A tryptophan just short of the end of the chain marks this site on Omega-protein, from Bacillota, where helices and loops present a largely nonpolar surface with a few charged side chains. The binder is a 91-residue minibinder that meets it mainly with its strands.

Target: MGHRLVIAEKPSVAQSIAKVIGADKRQDGYLEGNGYLVSWCVGHLVELCEPQDYDLKYDKWKKEDLPILPDPFRYQVSAETKKQFQKLKELMEMDDVEELIEATDAGREGELIFRLVYQEAHCRKPFQRLWISSMEDNAIHEGFRNLKPSSAYDALYEAALCRERADWLVGINGASISAVGFRTCWMNWRI

Starting binder: MLRIRVIYSRNGIILIEIEGEPTEEERREIVRQLRRRAREARRRGYRVIIRNYGRLIVIVIYDPNDPSDRYYGREILFVILPSELVDELLN

Backbone model:
């Protein structure tokens, strides 16, 4: 019987989940019990590469260097969170770990956080999605009884990825940013 | 049903997100509008660069005879799509 690695979005969430599933024995960088290992991200561990990562000339890019349009986009582990990323990678690589449970917060950001770590770690083990909106004990129990296939959230991940890339491109290639509400004035787009 | 959100629009940079579950007709209409923008720009003598990052389409429109436009772009349109468009529909 192999172990299942649960990865939460942050330590406090990991502790809440671990308590409910009986996996609260403390270890170095994870919690353990009942066939589970429970560890955590600390928000985003993997981020888009900066312009200078593509070409050193972009370290202090100028107007004539624009537009900067990566092809393809590249990702890197954040220096500030490298230790936590490395711990997660080590846990993913343990022979005893047969599958993962994605337990980052339900939504676009949580999906992006987990999927980027999974890809950057080059993990090939299967994973399922714990999709819950409450940290109450009964919601966590029910979530584990009804784990979702990872493929059910592929479209959400792709949307999150596209938005992150778009925000990056706007930031790099734009002079300033203005927030715009959901009620839109793009009236000539009739679909 | 599709919903169009303008996330950013200033200084010739426009970022929109199209959400929902498109019908085949709605998918064709999205492509038609993107192509129309490109054709209008080309008709006025601008160059058009289209980058397809899957569900993110980037259209850069610039005046090839204006060095500042060539570097910055007169207009950059970013479109986040509800699903991938077929590549031939944007070429």
């Amino acid at each position: 019987m192999g172990h299942r690695l649960v990865i939460a979005e942050k330590p406090s969430v990991a502790q809440s989940i671990a308590k409910v599933i009986g996996a609260d024995k403390r270890q170095d960088g994870y919690l353990e019990g009942n066939g589970y290992l429970v560890s955590w991200c600390v928000g985003h561990l993997v981020e888009l590469c900066e312009p200078q990562d593509y070409d050193l000339k972009y370290d202090k890019w100028k107007k004539e260097d624009l537009p900067i349009l990566p092809d393809p986009f590249r990702y890197q582990v954040s220096a500030e969170t490298k230790k936590q990323f490395q711990k997660l990678k080590e846990l993913m690589e343990m022979d005893d770990v047969e599958e993962l449970i994605e337990a980052t917060d339900a939504g676009r950001e949580g999906e992006l956080i987990f999927r980027l770590v999974y890809q950057e770690a080059h993990c090939r083990k299967p994973f399922q999605r714990l999709w819950i909106s409450s940290m109450e004990d009964n919601a966590i129990h029910e979530g584990f009884r009804n784990l979702k296939p990872s493929s059910a959230y592929d479209a959400l991940y792709e949307a999150a990825l596209c938005r992150e890339r778009a925000d990056w491109l706007v930031g790099i290639n734009g002079a300033s940013i203005s927030a715009v509400g959901f009620r839109t004035c793009w009236m000539n787009w009739r679909i | 049903m599709l919903r169009i959100r303008v996330i950013y629009s200033r200084n010739g940079i426009i970022l929109i997100e199209i959400e929902g579950e498109p019908t085949e007709e709605e998918r064709r209409e999205i492509v038609r509008q993107l192509r129309r923008r490109a054709r209008e720009a080309r008709r006025r003598g601008y160059r058009v660069i289209i980058r397809n990052y899957g569900r993110l389409i980037v259209i850069v429109i610039y005046d090839p005879n204006d060095p500042s436009d060539r570097y910055y772009g007169r207009e950059i349109l970013f479109v986040i799509l509800p699903s991938e468009l077929v590549d031939e529909l944007l070429n």

All structures and binding effects here are calculated, and none has been measured. Mutations are always in the binder, and each mutant is compared with the incumbent, the best design up to that point.

## Mutant 1

What does methionine in place of Glu75 do?

Prediction: binding is improved, and this mutant becomes the incumbent. The glutamate, on the fifth strand, has no steady partner, whereas methionine packs against the target's Phe182 and Trp186. A flexible, nonpolar side chain probably suits these aromatic rings better than a charge does.

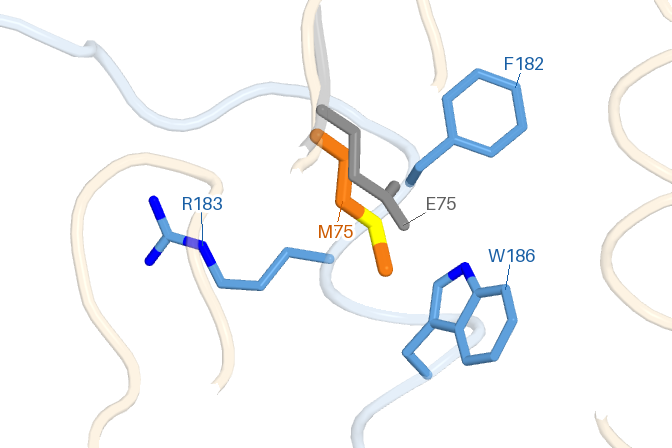
Methionine in place of Glu75 near target Phe182 and Trp186, with the old side chain gray, the new one orange and target residues blue. The close-ups each come from a single predicted structure, whose polar contacts are dashed; some don't hold up in repeat predictions, and the text doesn't count them.

## Mutant 2

How does the binder fare with arginine in place of Tyr53 and phenylalanine in place of Tyr71?

Prediction: it comes out far behind, and both mutations are dropped. In the incumbent, Tyr53 hydrogen-bonds to the backbone of target Pro70 and packs against Pro70, Phe73 and Leu169, while Tyr71 only grazes the target. Putting a charge into Tyr53's nonpolar surroundings is the likelier problem, but the mutant has no reliable modelled pose to inspect.

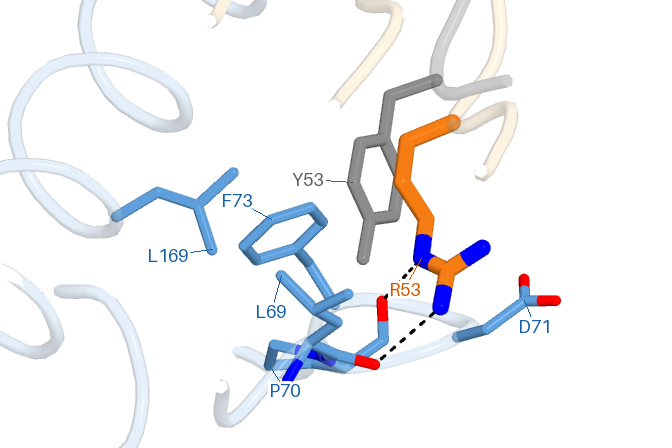
Arginine in place of Tyr53, with target Pro70, Phe73 and Leu169.

## Mutant 3

What about isoleucine in place of Leu2 and tyrosine in place of Arg51?

Prediction: the calculation disfavors the pair, so the incumbent stays. Ile2 sits more closely against target Ile191. Tyr51 still leans on target Leu69 but lacks the arginine's hydrogen bond to that residue's backbone, a loss that may outweigh the added packing.

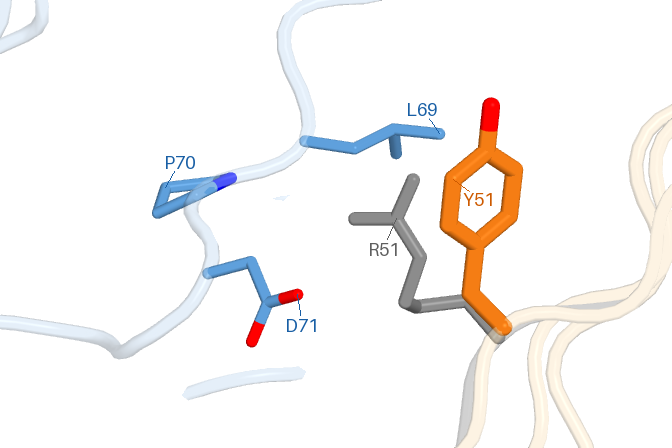
Tyrosine in place of Arg51, beside target Leu69, Pro70 and Asp71.

## Mutant 4

What follows from methionine in place of Ile4 and isoleucine in place of Met75?

Prediction: this is expected to be a weaker binder and is set aside. Met4 adds target Trp189 to the existing contact with Ile191, but Ile75 loses hold of the target's Phe182 and Trp186. The shorter, branched side chain apparently lacks methionine's reach, though the two mutations are not tested separately.

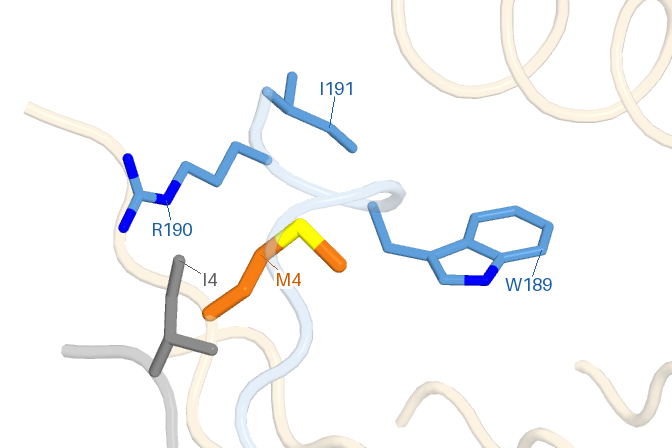
Methionine in place of Ile4, beside target Trp189, Arg190 and Ile191.

## Mutant 5

Where do phenylalanine in place of Ile7 and methionine in place of Tyr72 lead?

Prediction: binding is reduced, and neither is kept. The pose shifts, and position 7 leaves target Arg163 for Ile177 and Ala179. Met72 gives up the tyrosine's packing on target Lys63 and only brushes Leu66. Binder Ile4, Tyr8 and Ile14 also lose contacts, suggesting that the new position fits less well overall.

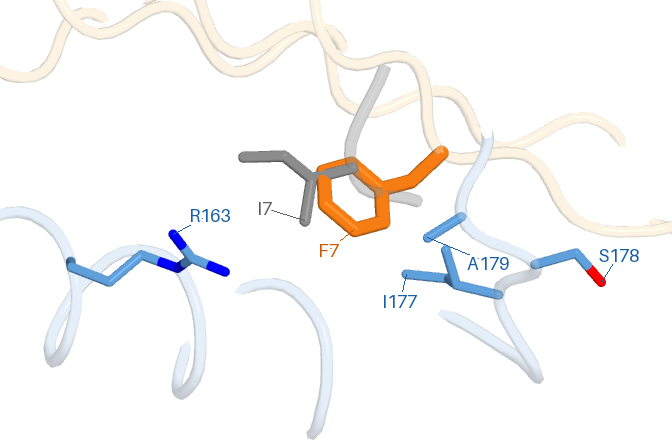
Phenylalanine in place of Ile7, with the old binder laid onto the new pose and target Arg163, Ile177 and Ala179 shown.

## Mutant 6

What happens with asparagine in place of Gly73 and isoleucine in place of Phe78?

Prediction: the mutant comes out ahead and takes over as incumbent. Asn73 lightly touches target Ser178 and Val180, where glycine had no steady contact, and neighboring binder Tyr72 gains a backbone-to-backbone hydrogen bond with Ser178. Position 78 keeps target Leu169 while trading Val170 for Ala166, and binder Arg55 forms a salt bridge with target Glu158. A better-placed loop or a snugger fit against the helix could each be responsible.

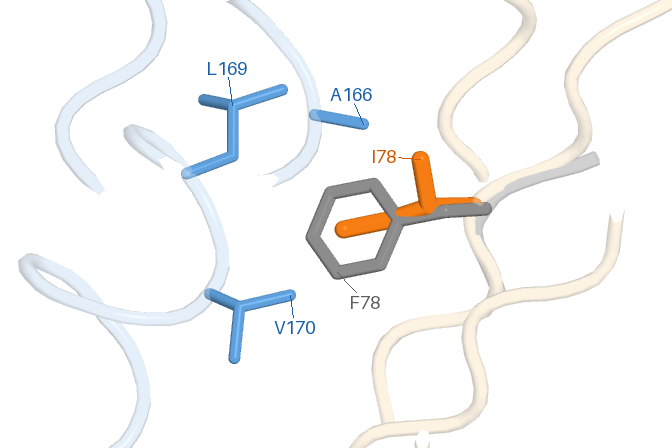
Isoleucine in place of Phe78, against target Ala166, Leu169 and Val170.

## Mutant 7

What is the effect of leucine in place of Tyr8, arginine in place of Glu29 and isoleucine in place of Leu77?

Prediction: together they are expected to hurt, and the incumbent stands. Position 8 moves from target Val170 to Arg183, Arg29 packs on target Ile191, and position 77 stays on target Trp186. Binder Asn11 gains hydrogen bonds, but Leu15 loses the target's Ala166 and Val170. Thinner coverage of that nonpolar helix face may be the cost.

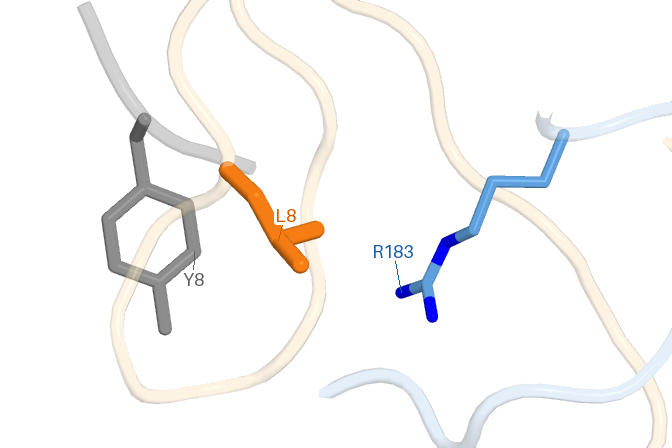
Leucine in place of Tyr8 near target Arg183, with the old binder laid onto the new pose.

## Mutant 8

How do isoleucine in place of Val6, proline in place of Ile13 and valine in place of Ile80 work out?

Prediction: binding is sharply reduced, and all are discarded. Position 6 remains on target Met187. Pro13 keeps target Val170 and Gly174 but loses Asn173 and Ile177, while Val80 keeps Cys162 but loses Arg163 and Ala166. Both cover less surface, and proline, lacking a backbone NH, may also disturb the second strand.

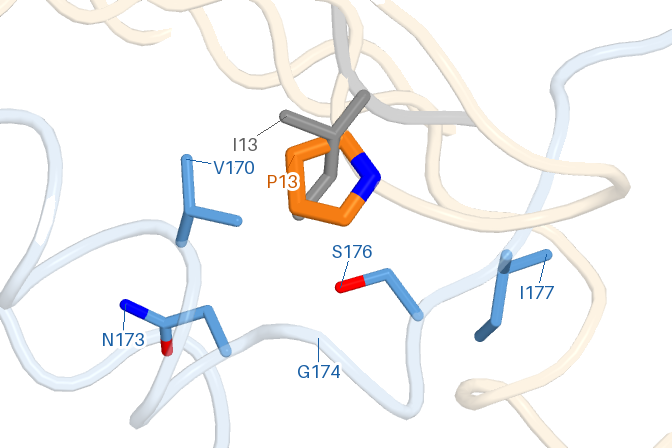
Proline in place of Ile13, with target Val170, Asn173, Gly174 and Ile177.

## Mutant 9

What comes of lysine in place of Asn11 and methionine in place of Ile78?

Prediction: the calculation strongly disfavors this mutant, which goes no further. Either residue at loop position 11 only skims the target around Gly174 and Ile177. Met78, however, leaves target Ala166 and Leu169 for Trp186, and binder Leu15 loses target Val170. Weakened packing along the helix is a plausible cause.

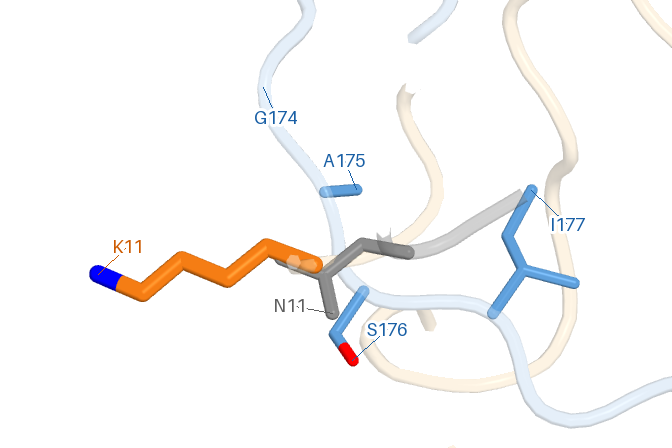
Lysine in place of Asn11, near target Gly174, Ser176 and Ile177.

## Mutant 10

What do leucine in place of Ile7, methionine in place of Arg74 and arginine in place of Ser83 achieve?

Prediction: binding is essentially unchanged, so the incumbent remains. Leu7 packs on target Arg163 as isoleucine does, and neither residue at 83 has a steady partner. Met74 keeps the target's Leu66 and Pro67 and adds Ile177, a gain perhaps offset by the loss of binder Tyr72's hydrogen bond to target Ser178.

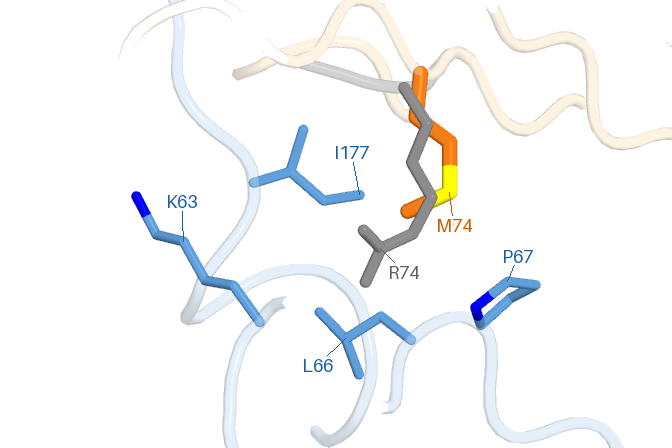
Methionine in place of Arg74, among target Leu66, Pro67 and Ile177.

## Mutant 11

And glycine in place of Met1, together with methionine in place of Arg74?

Prediction: the mutant is about level with the incumbent and is not adopted. Position 1 makes no lasting contact either way. Met74 again reaches target Ile177, while binder Tyr72 loses both Lys63 and Ser178 on the target, so gains and losses may cancel.

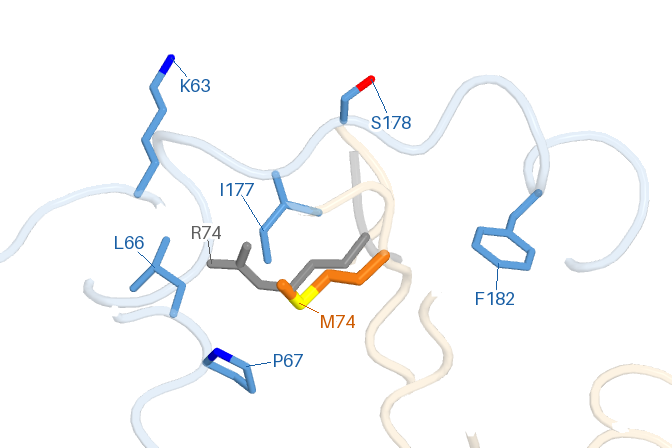
Methionine in place of Arg74, with target Lys63, Leu66, Pro67, Ile177 and Ser178.

## Mutant 12

What results from proline in place of Leu34, tyrosine in place of Leu56 and glutamate in place of Tyr72?

Prediction: this is expected to be a much weaker binder, and the incumbent holds. The original residues pack on the target at Trp189 (Leu34), Cys162 and Arg165 (Leu56), and Lys63 (Tyr72). Proline could disrupt the binder's helix and tyrosine could crowd the interface, but the mutant's placement is too uncertain to assign blame.

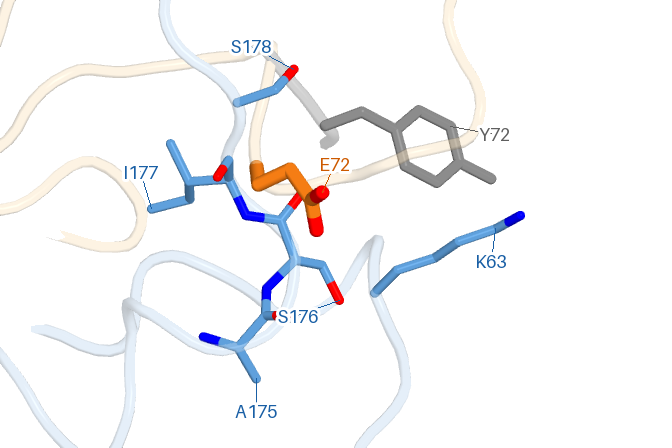
Glutamate in place of Tyr72 near target Lys63 and Ser178, with the mutant laid onto the earlier design's pose.

## Mutant 13

How does the design respond to arginine in place of Tyr62, methionine in place of Arg74 and arginine in place of Ser83?

Prediction: it is favored by the calculation and becomes the incumbent, carrying all three mutations. Tyr62, on the fourth strand, has no steady contact, whereas Arg62 hydrogen-bonds to the backbone of target Leu66. Met74 adds target Ile177, and Arg83 stays free. Those last two appeared in mutant 10 without net benefit, which points toward Arg62, although it is never tested alone.

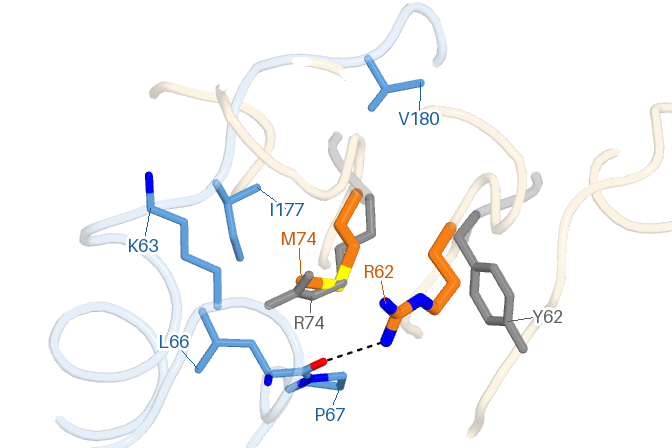
Arginine in place of Tyr62 and methionine in place of Arg74, with target Leu66, Pro67 and Ile177.

## Mutant 14

What does glycine in place of Ile13 do on its own?

Prediction: it is expected to hurt and is not retained. Isoleucine covers the target's Val170, Gly174 and Ile177, while glycine just grazes Val170. Binder Tyr8 and Leu56 lose contacts too. As the proline mutant also suggests, this spot seems to need a substantial nonpolar side chain that sits well in a strand.

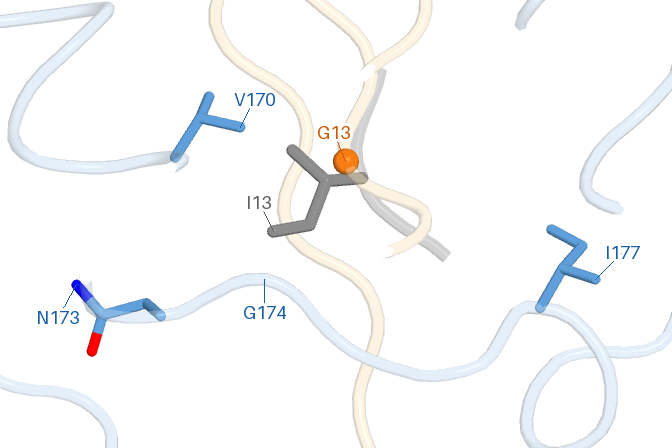
Glycine in place of Ile13, facing target Val170, Gly174 and Ile177.

## Mutant 15

What about methionine in place of Gln33 and leucine in place of Tyr53?

Prediction: the mutant falls well behind, leaving the incumbent in place. Met33 loses the glutamine's packing on target Trp189. Leu53 touches target Asp71 but forfeits Pro70, Phe73 and the hydrogen bond to Pro70's backbone. Tyrosine's ring and hydroxyl probably both matter, though each replacement tried comes with another mutation.

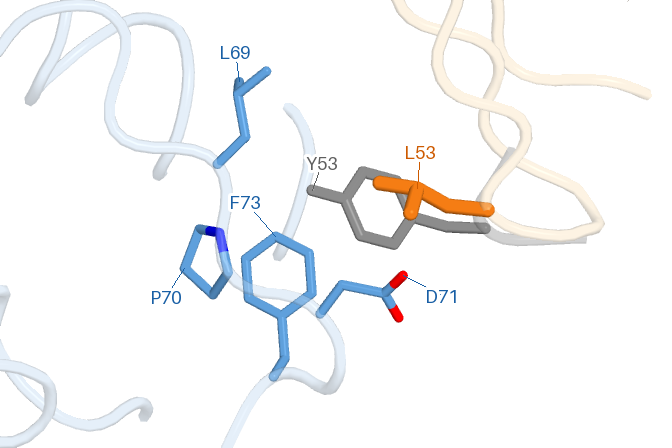
Leucine in place of Tyr53, with target Pro70, Asp71 and Phe73.

## What the target wants

The best design is mutant 13, which combines Arg62, Asn73, Met74, Met75, Ile78 and Arg83. It is predicted to bind far better than the starting design, with a confidently modelled interface.

Final binder: MLRIRVIYSRNGIILIEIEGEPTEEERREIVRQLRRRAREARRRGYRVIIRNYGRLIVIVIRDPNDPSDRYYNMMILIVILPRELVDELLN

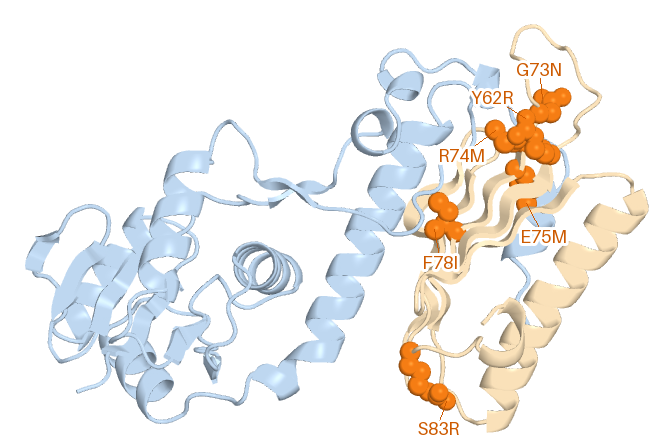
The final complex, with the target pale blue, the binder pale orange and side chains that differ from the start as orange spheres.

The predictions favor broad nonpolar coverage of the target's helix from Cys162 to Gly174, supplied by binder Tyr8, Ile13, Leu15, Leu56, Ile78 and Ile80. They also favor a long, flexible side chain, Met75, against target Phe182 and Trp186. Binder Ile4, Ile16, Gln33 and Leu34 pack around target Trp189. The clearest evidence concerns positions 13 and 75, each of which is changed alone.

Around this core, the favored design offers hydrogen bonds to the target's loop backbone, from Tyr53 to Pro70 and from Arg62 to Leu66. It also pairs charges, with binder Glu17 at target Arg108 and binder Arg55 at target Glu158.

The calculations argue against glycine at 13 and glutamate at 75. More tentatively, since other mutations accompany them, they argue against replacing Tyr53, shortening Met75 or Ile80, putting methionine at 78, and introducing proline into the contacting strand or helix.